Mutating a minibinder against a Bacillota phage protein

The target is a phage protein from Bacillota, or possibly one domain of it.

Target sequence: MLKQKTVKINGKEFTIQRIPFKSYMDMIDRHSNKYGILMKSPYIEELFKHCVINPKIKMSDFDDDFETAGKLVNEIESFLQTKVNPSSSEKESKE

Starting binder sequence: DEDDPRLFYRWLRRKIRRFRRLAREDEGGELQGQFEDDREFYLSRYRRFRRNFGDELADEEEDD

A model of the two together, with the target as the first chain:
């Protein structure tokens, strides 16, 4: 269930991991304020904590490189929305 | 099941509708921009999700 992949962003490599849809929805809802508005910083911190396996990172590691942080979030969220079946034959293994 | 695409689809649509309404009701208010930002956040995820899961969700989306 918890598939991983390695992505390269601006010359840096990151190993990212999927989480279930329910976990992702709960993460966003947990970090929404009293108006329902998503608090982006705590959301991204939790996303990195649970979905970035290597290297171990914090948002502050990107203070001078917000482009990389944004692309990493996008890669994680894209990976979460790819179909996941243990027996799926749609795996794109053309390497 | 925790990884049910229909639950995620409905949750996304609910978020989009909610923030569209809130932005309209707060037109000219201090929170309108934030409601619109959240609407776009969920809308972009919805478009990607639909592209990946469209066959499984076509009946729910194409009905008026």
């Amino acid at each position: 269930m918890l598939k991983q992949k390695t992505v390269k962003i601006n010359g840096k490599e990151f190993t990212i991991q999927r989480i279930p849809f329910k976990s992702y929805m709960d993460m966003i809802d947990r970090h929404s304020n009293k108006y329902g508005i998503l608090m982006k910083s705590p959301y991204i911190e939790e996303l990195f904590k649970h979905c970035v396996i290597n290297p171990k990172i914090k948002m502050s590691d990107f203070d001078d490189d917000f482009e990389t942080a944004g692309k990493l979030v996008n890669e994680i969220e894209s990976f979460l929305q790819t179909k996941v079946n243990p027996s799926s034959s749609e795996k794109e293994s053309k390497e | 099941d925790e990884d049910d695409p229909r639950l995620f689809y409905r949750w996304l649509r609910r978020k989009i509708r909610r923030f569209r309404r809130l932005a309209r009701e707060d037109e000219g208010g201090e929170l309108q921009g934030q409601f619109e930002d959240d609407r776009e956040f969920y809308l972009s995820r919805y478009r990607r999700f639909r592209r990946n899961f469209g066959d499984e969700l076509a009946d729910e989306e194409e009905d008026d």

All structures and outcomes here come from computer prediction rather than measurement, so real binding may differ.

What does P5W+L7Y+R18G+R45V do to the starting design, the first baseline? The predicted effect is strongly negative, and the variant has no reliable placement on the target. In the binder's first helix, Pro5, Leu7 and Arg18 only graze the target, while Arg45 in the second forms a salt bridge with target Glu77. Valine cannot make that bridge, but the added bulk or a helix-loosening glycine could also be responsible.

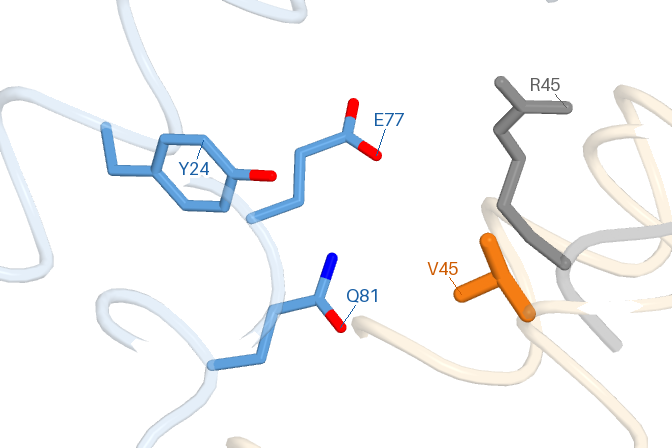
R45V is shown near target Tyr24, Glu77 and Gln81, with the old side chain gray, the new one orange and target residues blue. In every panel, a dashed line is a polar contact in that particular model; a bond that most other predictions lack is treated as absent in the text.

How does F8L+F35M+F49A+F53V fare? It is predicted to weaken binding greatly, leaving the complex uncertain. The binder's Phe8, in the first helix, and Phe49 and Phe53, in the second, all meet target Phe21, while binder Phe35 rests against target Ile37. Removing all four rings probably leaves too little nonpolar surface to cover these residues.

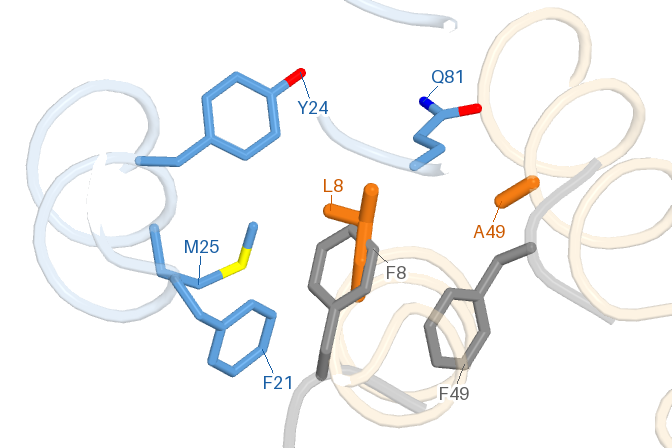
F8L and F49A are shown with target Phe21, Tyr24, Met25 and Gln81.

What about D3N+R45L+F53Y? This is a predicted gain and becomes the baseline. Binder Leu45 trades the salt bridge for close contact with target Tyr24 and Glu77, suggesting that a nonpolar side chain suits this spot. Binder Tyr53 keeps the old ring's contacts with target Phe21, Thr82 and Lys83 and adds a hydrogen bond to the Thr82 backbone. In the binder's opening loop, Asn3 still bonds to the target's Phe21 backbone. No one mutation can be given the credit.

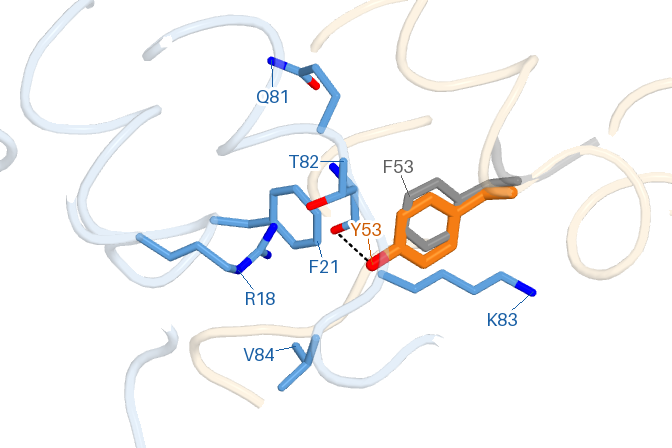
F53Y is shown with target Phe21, Gln81, Thr82 and Lys83.

How does F19Y+L31E+R48K compare with this baseline? It is predicted to be harmful. In the binder's second helix, Arg48 has a web of hydrogen bonds with target Asn74 and Ser78. Lysine, with its smaller charged tip, keeps a bond to Asn74 and a salt bridge to Glu77 but loses the Ser78 bond. Binder Glu31 scarcely reaches target Tyr35, which leucine covered. These losses may outweigh binder Tyr19's new hydrogen bond to the target's Gly36 backbone.

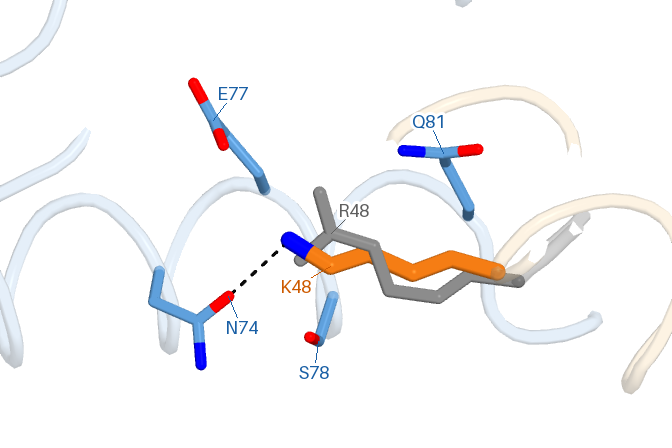
R48K is shown with target Asn74, Glu77, Ser78 and Gln81.

What happens with F19W+L31Y+F41M+L45A? A large loss is predicted. In the binder's second helix, Phe41 spans target Ile28, Leu38 and Tyr43, whereas methionine reaches only Leu38, and Ala45 gives up leucine's contacts with target Tyr24 and Glu77. Binder Trp19 finds no lasting partner. Binder Tyr31 does add contact with target Ile37, but the thinner hydrophobic center probably matters more.

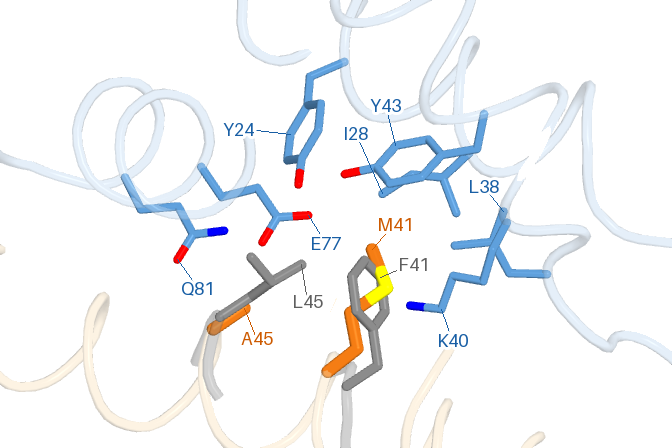
F41M and L45A are shown with target Tyr24, Ile28, Leu38, Tyr43 and Glu77.

What is the effect of P5W+F35L+R48K+N52Y? It is predicted to weaken binding sharply, with no dependable bound arrangement. In the baseline's second helix, Asn52 bonds to the target's Gln81 backbone, Arg48 bonds to target Asn74 and Ser78, and Phe35 touches target Ile37. A bulky tyrosine may not fit where the short amide does, though the cause cannot be singled out.

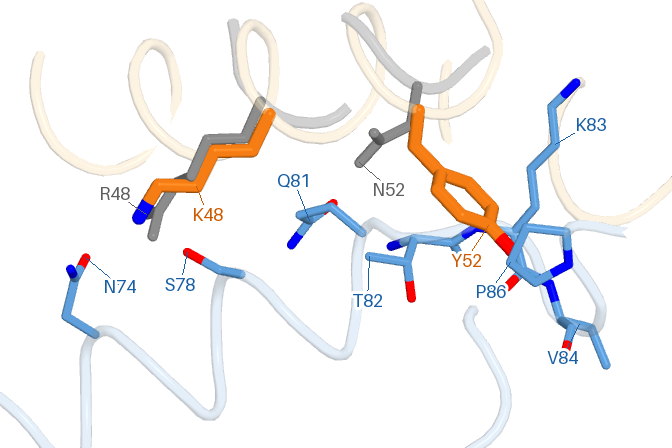
N52Y and R48K, overlaid on the baseline's pose, are shown with target Asn74, Ser78, Gln81 and Thr82.

Where does W11R+F41V+F49Y lead? To a large predicted loss and an unresolved complex. Trp11, in the binder's first helix, lies against target Met25 and Ile28 and hydrogen-bonds to Asp29. Arginine could pair with that acid but lacks the broad nonpolar face. Valine at binder position 41 is probably too short for its hydrophobic patch, and Tyr49 brings a hydroxyl toward target Phe21.

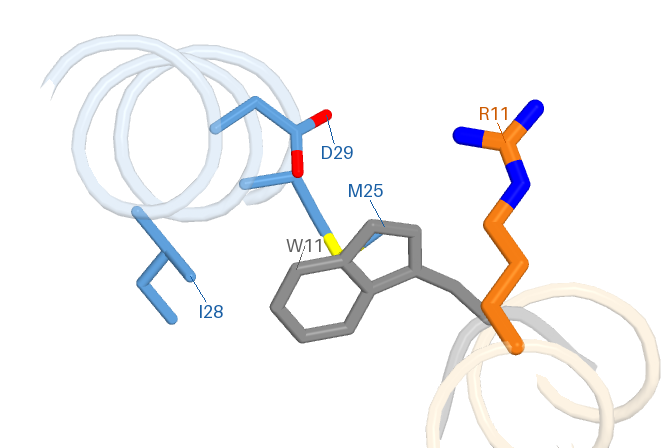
W11R is shown with target Met25, Ile28 and Asp29.

How does the binder respond to F41N+F49M+Y53R? The predicted effect is very negative, and no clear pose emerges. Three rings leave the binder's second helix: one facing target Ile28, Leu38 and Tyr43, and two facing target Phe21. Asparagine and arginine are likely poor partners for such oily surfaces, and the new positive charge would also sit near target Lys83.

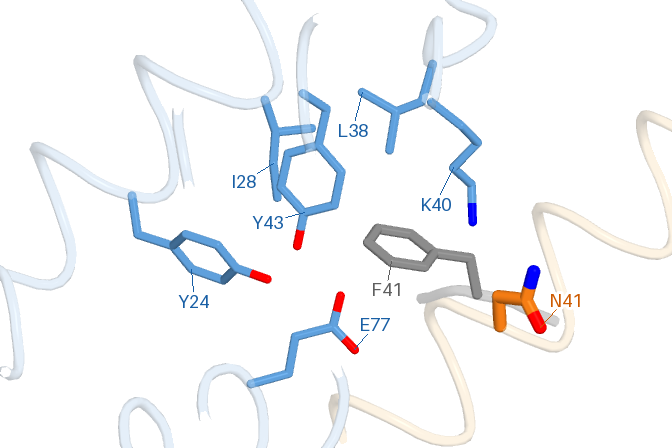
F41N, overlaid on the baseline's pose, is shown with target Ile28, Leu38 and Tyr43.

What comes of L7R+F8V+L31Y+D38A? It is predicted to be very harmful, leaving the binder's position in doubt. Binder Phe8 contacts target Phe21, Tyr24, Met25 and Gln81, a spread that valine is unlikely to match. Arg7 puts a charge where leucine met target Met25, and Ala38, in the binder's second helix, lacks the side-chain oxygens that can bond to the target's Leu38 backbone.

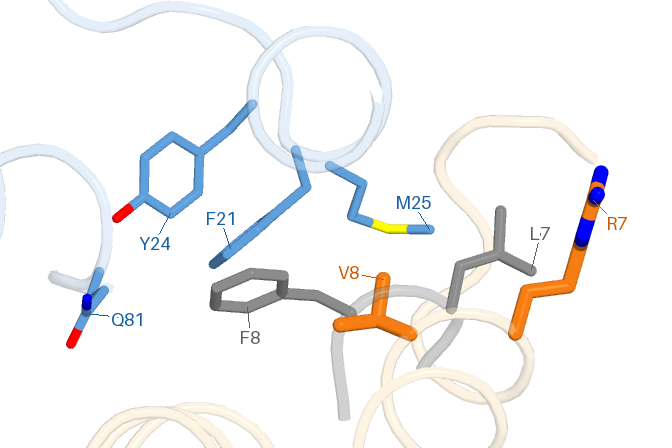
F8V and L7R are shown with target Phe21, Tyr24, Met25 and Gln81.

And E2Q+K15N+L31Y? This variant is predicted to weaken binding. Lys15, in the binder's first helix, forms a salt bridge with target Asp29, while the shorter, neutral asparagine makes no consistent contact. Nearby binder Trp11 loses its bond to Asp29 too, so leaving that acid unpaired is a plausible cause. Binder Gln2 keeps the backbone bonds to target Phe21 and Lys22, and Tyr31 still meets target Tyr35.

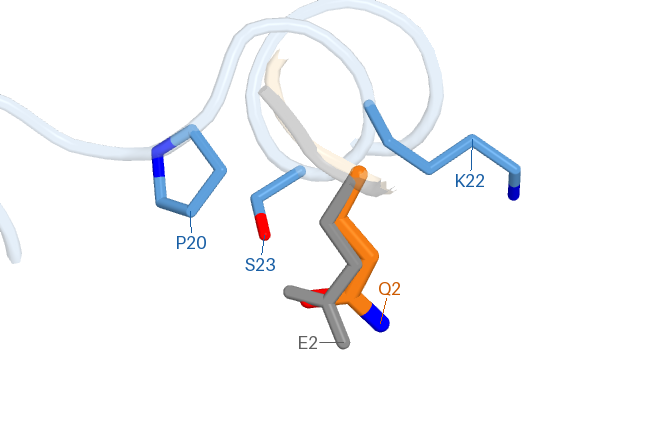
E2Q is shown with target Pro20, Lys22 and Ser23.

How does N3K+W11M+D38N+E56D turn out? The prediction is a large loss, without a trustworthy pose. Methionine cannot reproduce binder Trp11's hydrogen bond to target Asp29 and offers less surface to Met25 and Ile28. In the binder's second helix, Asp56 shortens the acid that pairs with target Lys83. Either could contribute, as could the changes to Asn3 and Asp38, which both bond to the target's backbone.

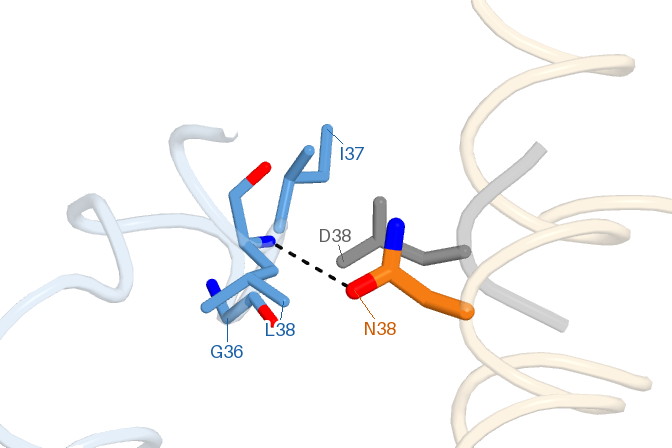
D38N is shown with target Gly36, Ile37 and Leu38.

What does N3M+P5I+R48L+F49L bring? The predicted effect is negative. Binder Leu48 only touches target Ser78, losing arginine's hydrogen bonds and its salt bridge to Glu77. Binder Met3 loses its hold, and neighboring Glu2 loses its backbone bonds to target Phe21 and Lys22. Binder Ile5 gains contact with Phe21, while Leu49 shifts from that ring to target Gln81. The lost polar bonds seem the likeliest cost.

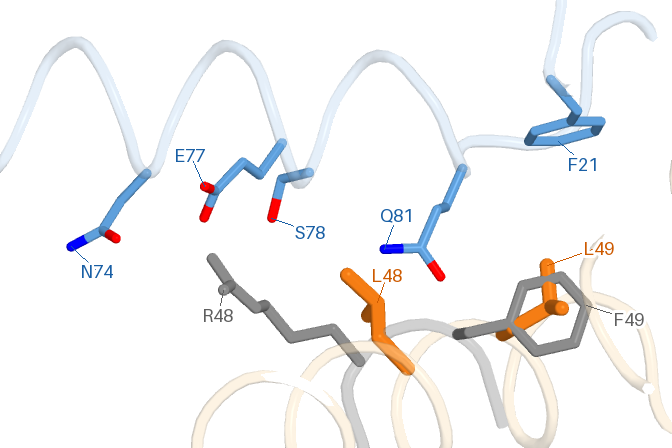
R48L and F49L are shown with target Phe21, Asn74, Glu77, Ser78 and Gln81.

What follows from N3W+D4F+P5M+W11V? Binding is predicted to weaken greatly, and the complex is poorly defined. Three large nonpolar residues arrive near the binder's N-terminus, beside target Pro20 and Phe21, where they may crowd the backbone pairing. Binder Val11 has neither tryptophan's reach across target Met25 and Ile28 nor a side-chain donor for Asp29.

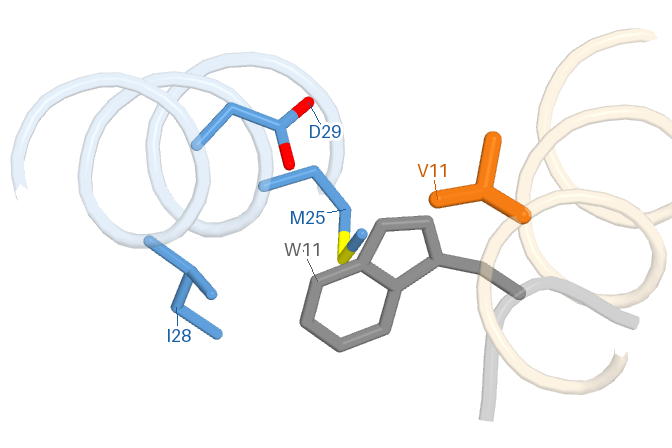
W11V is shown with target Met25, Ile28 and Asp29.

What if the mutations are L7S+F8E+F49L+E56R? They are predicted to be very harmful, and the binder finds no settled position. Polar serine and charged glutamate replace the binder's nonpolar contacts around target Met25 and Phe21, where burying an acid would probably be costly. Binder Arg56 also turns an attraction to target Lys83 into a likely repulsion.

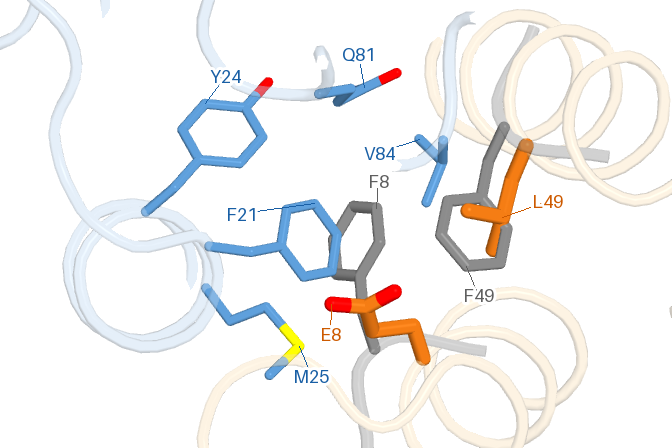
F8E and F49L are shown with target Phe21, Tyr24, Met25 and Gln81.

How about E2K+F8L+W11M? A large loss is predicted, with no convincing complex. Leucine and methionine keep binder positions 8 and 11 nonpolar, but both are smaller than the rings that cover the target helix from Phe21 to Asp29. Shape may therefore matter as well as hydrophobicity. Binder Lys2 also places a positive charge near target Lys22.

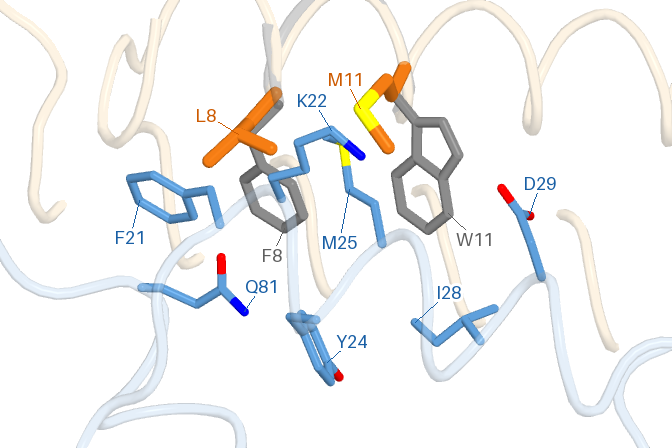
F8L and W11M, overlaid on the baseline's pose, are shown with target Phe21, Tyr24, Met25, Ile28 and Asp29.

What is predicted for L7F+F8L+L31W? A strongly negative effect, again without a secure placement. Binder Trp11 is intact here, but Phe8 shrinks, while the leucines facing target Met25 and Tyr35 grow into rings. A ring at binder position 7 apparently cannot stand in for one at position 8, although crowding by the larger residues could also explain the result.

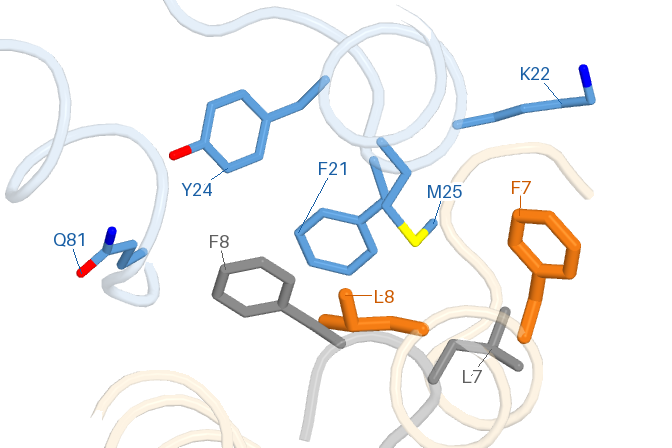
F8L and L7F are shown with target Phe21, Tyr24, Met25 and Gln81.

How does F19K+L31M+Q34A+D38N do? It is predicted to weaken binding. All four positions face the target loop from Tyr35 to Leu38. Binder Ala34 nearly loses glutamine's contact with target Ile37, and Lys19 leaves Ile37 altogether. Yet binder Lys19 and Asn38 both add hydrogen bonds to the target's Gly36 backbone, and Met31 stays on Tyr35, so the contacts do not clearly explain the loss.

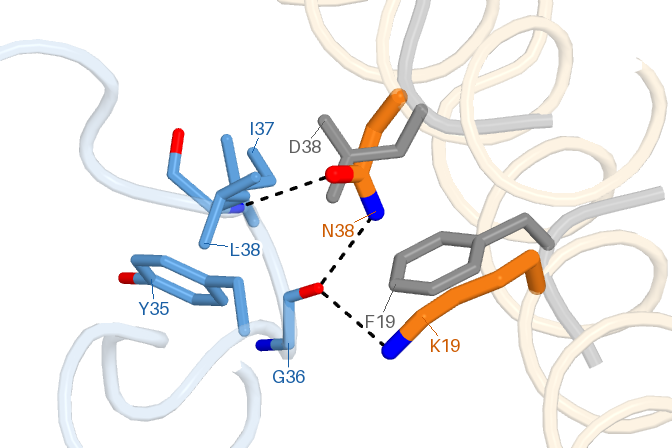
D38N and F19K are shown with target Tyr35, Gly36, Ile37 and Leu38.

What does N3K+L7R+L31Q do? The result is a large predicted loss, and the pose is uncertain. The binder's leucines against target Met25 and Tyr35 become polar, and a lysine replaces Asn3 beside target Pro20. The main aromatic residues all remain, which suggests that these smaller contacts, or the binder's local charge, matter too.

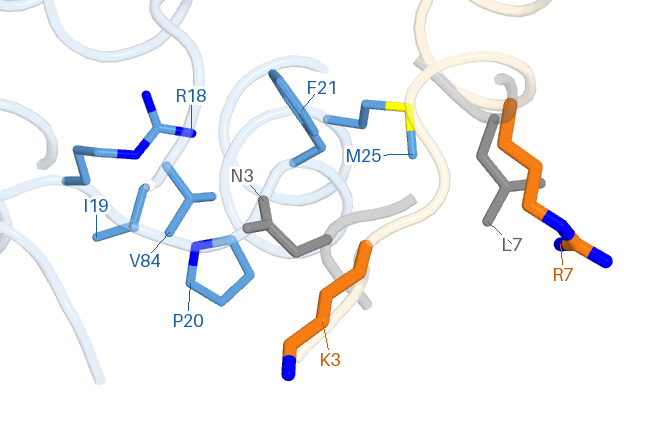
N3K and L7R, overlaid on the baseline's pose, are shown with target Arg18, Pro20, Phe21 and Met25.

What about F19M+D38T+S44R+F49L? It is predicted to strengthen binding and becomes the baseline. In the binder's second helix, Ser44 has no lasting contact, whereas the longer, positive Arg44 forms a salt bridge with target Glu77. Binder Thr38 preserves the Ile37 contact and the bond to the target's Leu38 backbone, Leu49 stays against target Phe21, and Met19 keeps target Gly36 but gives up Ile37. The new bridge is a plausible source of the gain, though it is not tested alone.

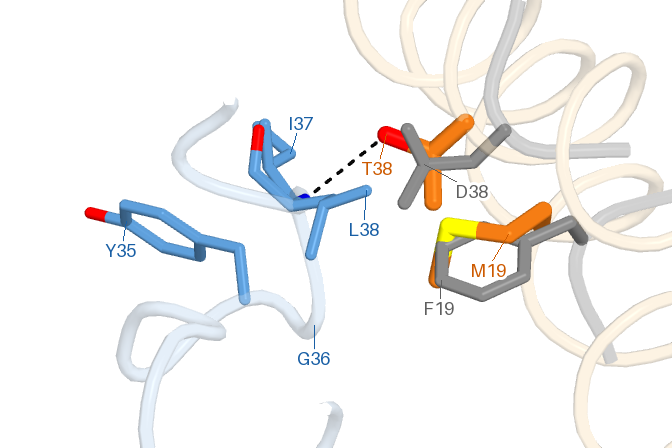
D38T and F19M are shown with target Tyr35, Gly36, Ile37 and Leu38.

The best design overall carries D3N+F19M+D38T+S44R+R45L+F49L+F53Y. It has a confidently modelled interface and is predicted to bind more strongly than the starting design.

Final binder sequence: DENDPRLFYRWLRRKIRRMRRLAREDEGGELQGQFEDTREFYLRLYRRLRRNYGDELADEEEDD

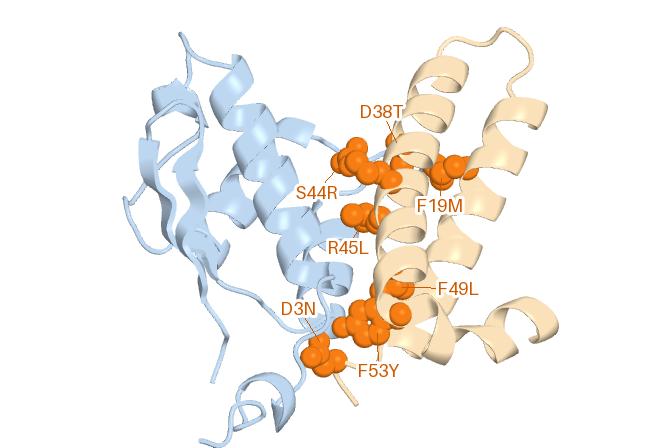
The final complex is shown with the target pale blue, the binder pale orange and the side chains that differ from the start as orange spheres.

So what does this target want from a binder? With the caution that every variant changes several residues at once, the predictions favor large aromatic side chains at the center: binder Phe8 against target Phe21, Tyr24 and Met25, Trp11 across target Met25, Ile28 and Asp29, and Phe41 against target Ile28, Leu38 and Tyr43. Every variant replacing one of these is a large predicted loss. Around them, the favored binder has leucines at 7, 31, 45 and 49, Phe35 on target Ile37, and a ring at 53 beside target Phe21.

At the edges, the predictions favor complementary polar partners: binder Lys15 for target Asp29, Arg44 for Glu77, Arg48 for Asn74 and Glu56 for Lys83. Short polar residues at binder positions 3, 38 and 52 bond to the target's backbone, as does the main chain at position 2. The changes to avoid are shrinking the central rings, putting charges on the nonpolar patches, and adding bulk or positive charge near the binder's N-terminus.